The target was a bacterial protein containing a DUF302 domain, and the sequence used may represent just one domain of it. The binder was a nanobody (VHH), numbered here sequentially along its chain.

Target sequence: MPDLIIKDSQLSVEEVIEKLKEAVPNNKFGILHSYDIKQTLAGKGQVLAEECHVFEICNPVVAKNILEKDMNLASVLPCRISVYTMDGATKVGMASPTKHIAQLTDLDLSLIIDPVEQALINIVDQSIA

Starting nanobody: QVKLEESGGGLVQAGGSLRLSCAASGRTFGLKAMGWFRQTPGKERELVAAIRVRSPKTHYADSVKGRFTISRDNAKSTVYLQMNSLKPEDTAVYYCAALNRRTHQLYWGPGTQVTVSS

The site on the target comprised helical residues between Val61 and Lys69, a loop from Asp106 to Leu109, and further helical residues between Ser110 and Ile121. Every structure was computed, and every verdict on binding is a prediction from a modelled interface, not a measurement. Each step made one substitution in the reference, meaning the best design up to that point. The first reference was the starting nanobody, which could not be placed on the target with confidence.

## Step 1: Gly35Asn

Gly35Asn, in the nanobody's CDR1, was predicted to bind worse than the start. It put a polar amide where there had been no side chain. Neither version docked reliably, so there were no contacts to explain the decline.

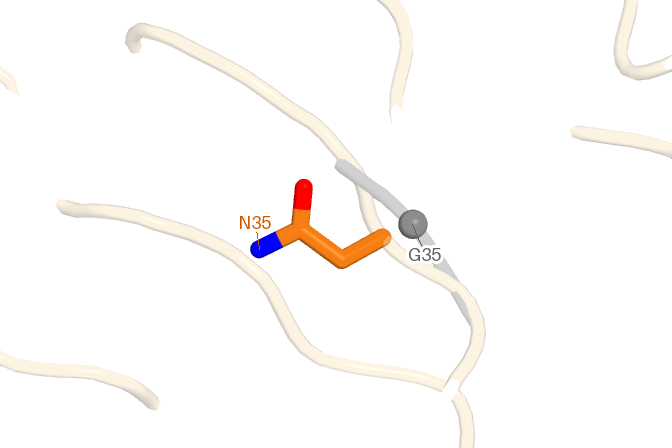
Gly35Asn with the old binder laid onto the new pose, in the close-up colours of gray for the old side chain, orange for the new and blue for target residues, none of which is near enough to appear here. Only one of the repeated predictions is pictured each time, with dashes for its possible hydrogen bonds; only those that persist from model to model count as bonds in the text.

## Step 2: Arg52Tyr

In CDR2, Arg52Tyr came out behind in the prediction. A flexible, positive side chain became a neutral aromatic one, and the binding pose remained uncertain. Arg52 stayed.

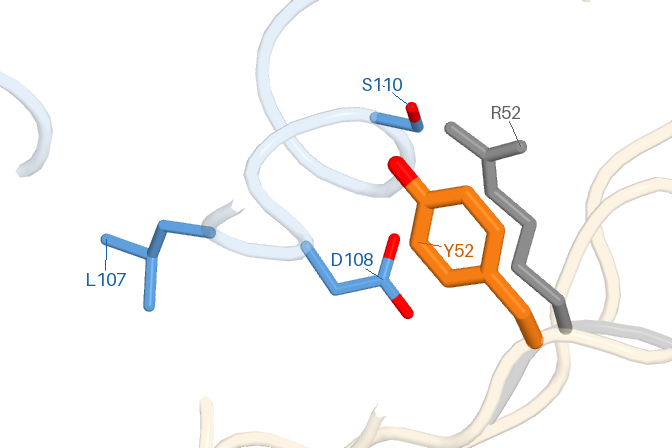
Arg52Tyr, shown with target Leu107, Asp108 and Ser110.

## Step 3: Arg52Met

Arg52Met was also expected to hurt. Methionine kept much of arginine's length and flexibility without its charge. Since both neutral replacements fell behind, the charge may have mattered, but no dependable pose was available to show how.

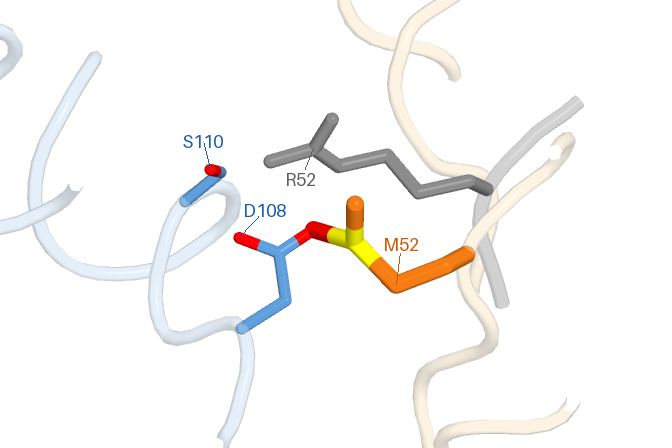
Arg52Met, shown with target Asp108 and Ser110.

## Step 4: Gly35Lys

Back in CDR1, Gly35Lys was predicted to weaken binding, again with no settled pose. Both residues tried here added bulk, so the position may have had little room, though that is only a guess. The start remained the reference.

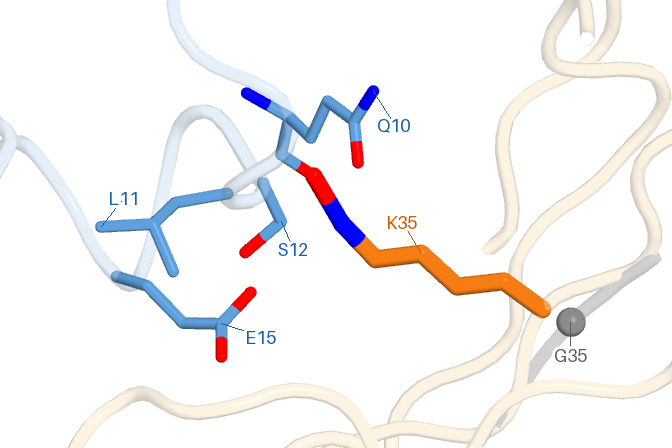
Gly35Lys with the old binder laid onto the new pose, shown with target Gln10, Leu11, Ser12 and Glu15.

## Step 5: His59Tyr

His59Tyr, in CDR2, was predicted to bind better and became the reference. The nanobody now took up a credible pose, with Tyr59 resting against target Lys69, Leu107, Asp108 and Leu109. Tyrosine's larger ring plausibly covered the two leucines and the hydrocarbon stem of the lysine better than the smaller, more polar histidine could.

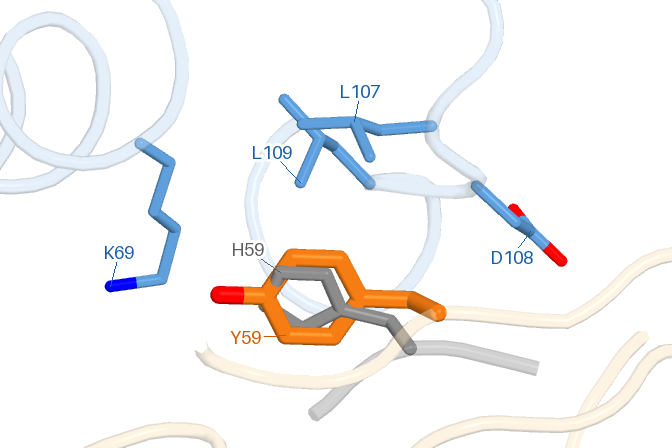
His59Tyr, shown with target Lys69, Leu107, Asp108 and Leu109.

## Step 6: Thr58Ile

Next door in CDR2, Thr58Ile left predicted binding about the same and was not kept. Threonine had only grazed target Asp106 and Asp108, and isoleucine made no consistent contact. Elsewhere, binder Lys32 gained a contact with target Ser110, while binder Tyr59 lost target Asp108 and binder Leu106 lost target Leu111. Position 58 seemed too peripheral for added hydrophobicity to pay.

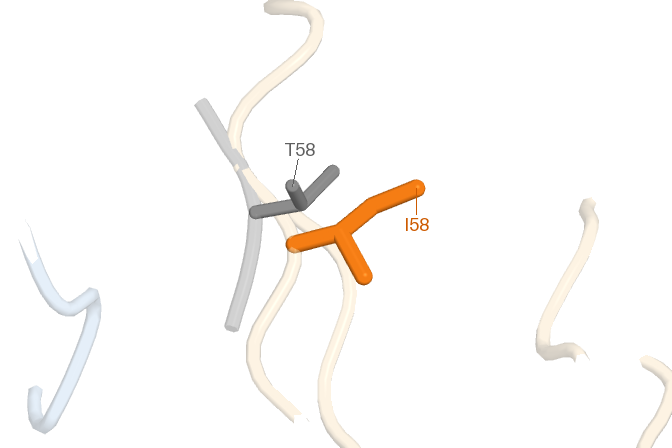
Thr58Ile, with no target residue near enough to be drawn.

## Step 7: Thr103Gly

Thr103Gly, in CDR3, came out far behind in the prediction. Threonine had made only a glancing contact with target Gln118, yet with glycine the whole pose became uncertain. So slight a contact does not account for the loss. Glycine frees the backbone, and it may have loosened a loop shape that the neighbouring residues relied on.

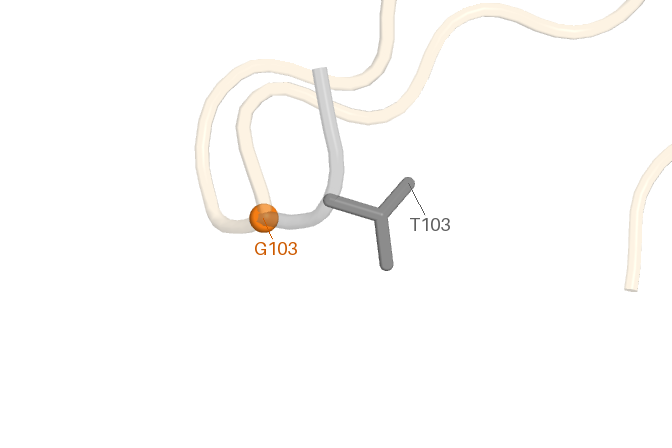
Thr103Gly, with no target residue near enough to be drawn.

## Step 8: His104Arg

The adjacent CDR3 substitution, His104Arg, was expected to help and joined Tyr59 in the reference. Histidine had lain against target Asp114, Glu117 and Gln118, with a hydrogen bond to the backbone of Asp114. Arginine covered the same three residues but hydrogen-bonded to Gln118 instead. A long, positive hydrogen-bond donor probably suited this acidic, polar face of the helix better.

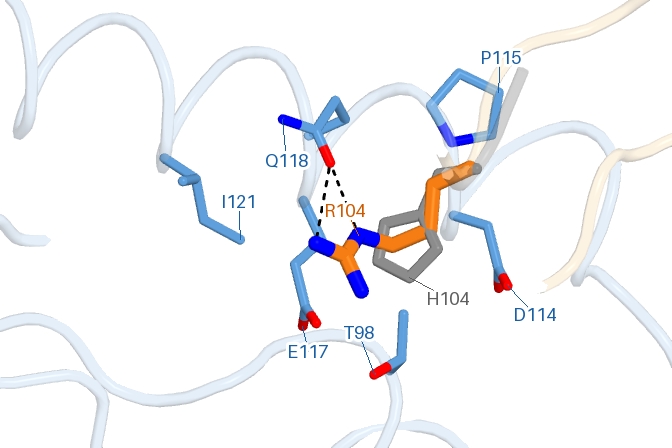
His104Arg, shown with target residues including Asp114, Glu117 and Gln118.

## Step 9: Lys57Arg

Lys57Arg, in CDR2, made no real difference to the prediction, so lysine stayed. Both side chains lay against target Asp108, and arginine added a hydrogen bond to the backbone of target Leu107. The extra bond brought no evident gain, perhaps because either residue already supplied a positive charge beside the aspartate.

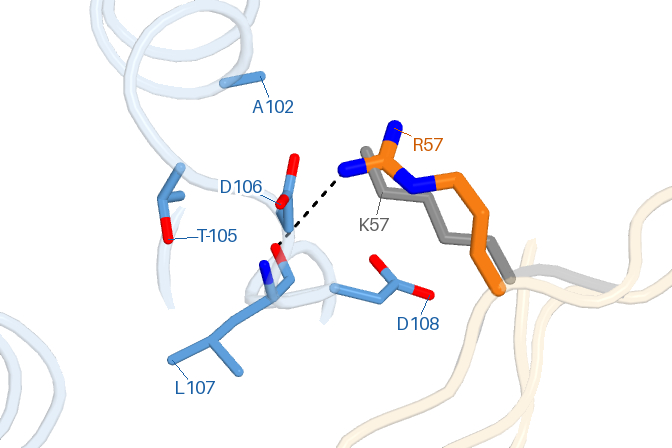
Lys57Arg, shown with target residues including Asp106, Leu107 and Asp108.

## Step 10: Tyr59Arg

With Tyr59Arg, the nanobody was predicted to bind far worse. Tyrosine had spanned target Lys69 and the Leu107 to Leu109 stretch, whereas arginine left no trustworthy pose. Although target Asp108 was nearby, a positive group was probably a poor match for two leucines and a lysine. Tyr59 was retained.

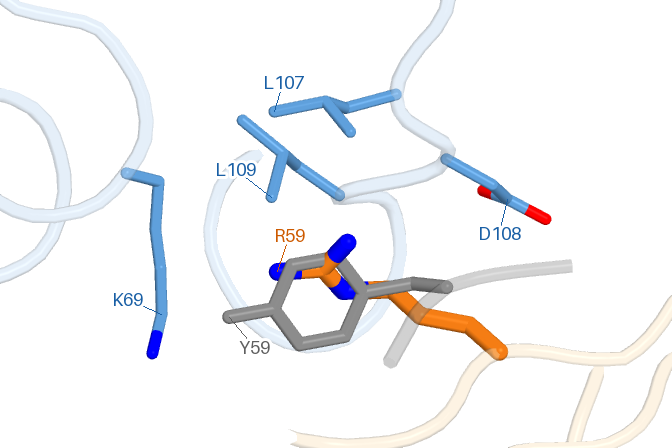
Tyr59Arg, shown with target Lys69, Leu107, Asp108 and Leu109.

## Step 11: Leu99Ile

Leu99Ile, in CDR3, came out behind in the prediction. Leucine had touched target Ser110, Leu111 and Asp114. Isoleucine kept the last two and traded Ser110 for Pro115, while binder Lys32 picked up Ser110. More tellingly, binder Ala33, Ala50 and Leu106 all lost contact with target Leu111. Moving the side-chain branch closer to the backbone appeared to disturb the hydrophobic cluster around that leucine, and Leu99 stayed.

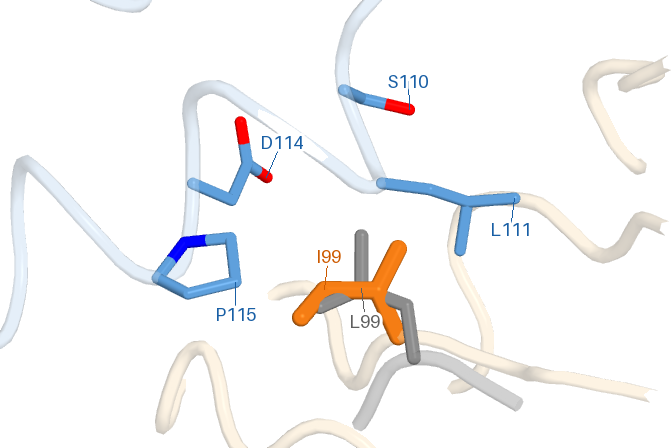
Leu99Ile, shown with target Ser110, Leu111, Asp114 and Pro115.

## Step 12: Ile51Leu

In CDR2, Ile51Leu finished roughly level with the reference in the prediction and was set aside. Either residue only brushed target Asp108. Binder Lys32 gained a contact with target Asp114, binder Arg52 a backbone hydrogen bond with target Asp108, and binder Lys57 a hydrogen bond to the backbone of target Thr105. These additions did not translate into a predicted advantage.

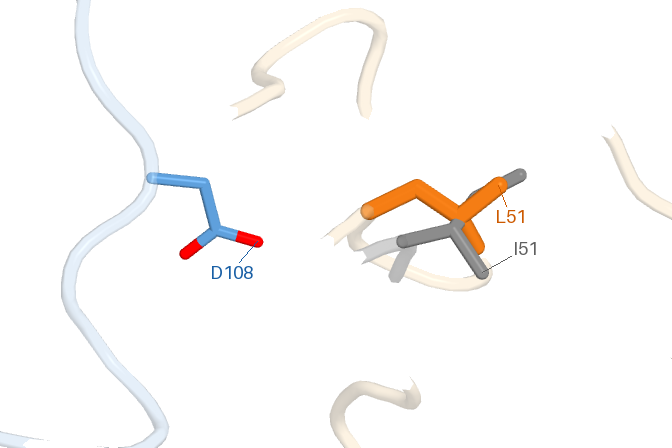
Ile51Leu, shown with target Asp108.

## Step 13: Arg104Met

Arg104Met, in CDR3, was expected to hurt. Methionine still lay against target Asp114, Glu117 and Gln118, but the hydrogen bond to Gln118 was gone, as was the positive charge. Together with the histidine result, this suggested that covering the patch was not enough and that arginine's charged, hydrogen-bonding tip contributed. Arg104 was kept.

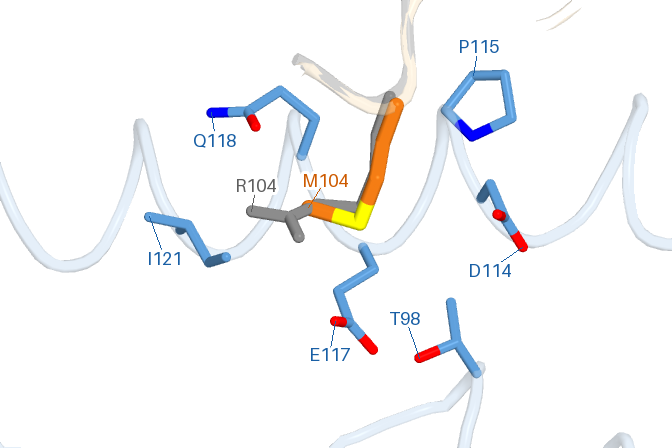
Arg104Met, shown with target residues including Asp114, Glu117 and Gln118.

## Step 14: Tyr59Met

Tyr59Met came out ahead in the prediction and became the reference. Methionine touched the same target residues as tyrosine had: Lys69, Leu107, Asp108 and Leu109. The differences lay in the nanobody's framework, where Arg45 and Leu47 gained backbone hydrogen bonds with target Asn65. A slimmer, flexible side chain may have let the framework settle closer to that helix. The gain came despite binder Glu46 now sitting near target Glu68, a pairing of like charges.

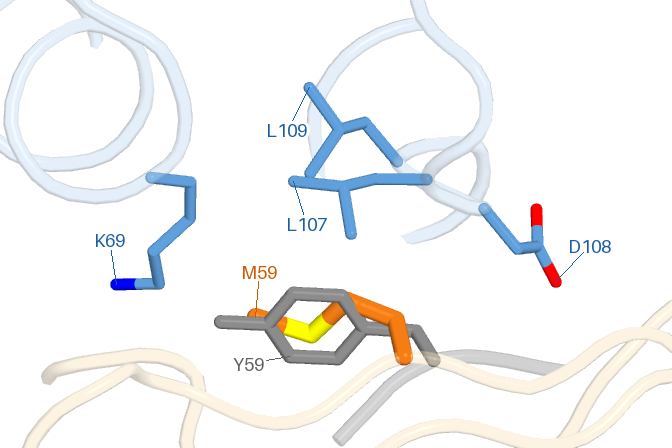
Tyr59Met, shown with target Lys69, Leu107, Asp108 and Leu109.

## Step 15: Met59Leu

Met59Leu was predicted to bind worse, and methionine stayed. Leucine held on to target Lys69, Leu107 and Leu109 but lost Asp108. The backbone hydrogen bonds of binder Arg45 and Leu47 with target Asn65 disappeared, as did that of Leu47 with target Lys69, although binder Lys32 gained a contact with target Ser110. Hydrophobicity alone was evidently insufficient, and the shorter, branched side chain probably fitted less well.

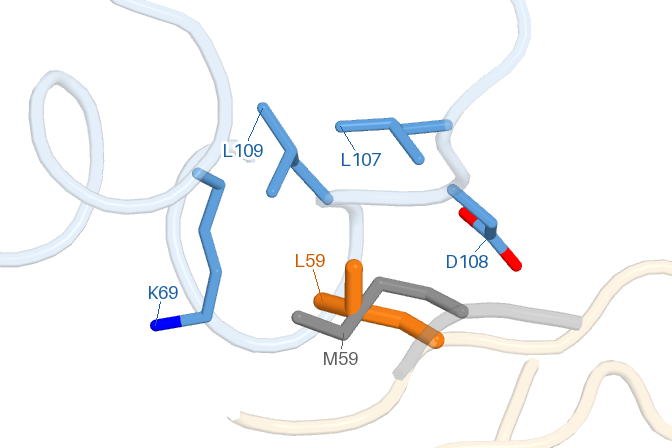
Met59Leu, shown with target Lys69, Leu107, Asp108 and Leu109.

## The resulting design

The best design came from step 14 and differed from the start by His59Met and His104Arg. It was predicted to bind far better than the start, with moderate confidence in the modelled interface.

Final nanobody: QVKLEESGGGLVQAGGSLRLSCAASGRTFGLKAMGWFRQTPGKERELVAAIRVRSPKTMYADSVKGRFTISRDNAKSTVYLQMNSLKPEDTAVYYCAALNRRTRQLYWGPGTQVTVSS

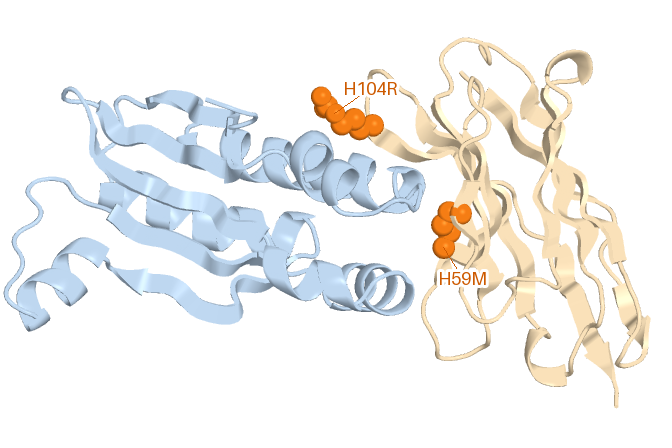
The whole final complex, with the target in pale blue, the nanobody in pale orange and the side chains that differ from the start as orange spheres.

## What the target wants

The predictions favored a hydrophobic centre flanked by positive charges. Target Leu111 was that centre, surrounded in the final model by binder Ala33, Phe37, Leu47, Ala50 and Leu106. Beside it, binder Leu99 lay against target Ser110, Asp114 and Pro115, and was preferred to isoleucine.

On the acidic flanks, binder Arg104 formed a salt bridge with target Glu117 and a hydrogen bond with Gln118. Binder Lys32 paired with target Asp114, and binder Arg52 with target Asp108, where lysine or arginine at binder position 57 served about equally.

At binder position 59, facing target Lys69 and the Leu107 to Leu109 stretch, the predictions favored an uncharged side chain with reach. Methionine did best and was accompanied by framework backbone hydrogen bonds to target Asn65, while tyrosine also improved on histidine.

The substitutions to avoid, by these predictions, were above all arginine at binder position 59 and glycine at 103, and also leucine at 59 and loss of the charge at 104. Replacing Gly35 or Arg52 was disfavored too, though only tested before a reliable pose existed. The like-charge pairing of binder Glu46 with target Glu68 remained a possible, untested liability.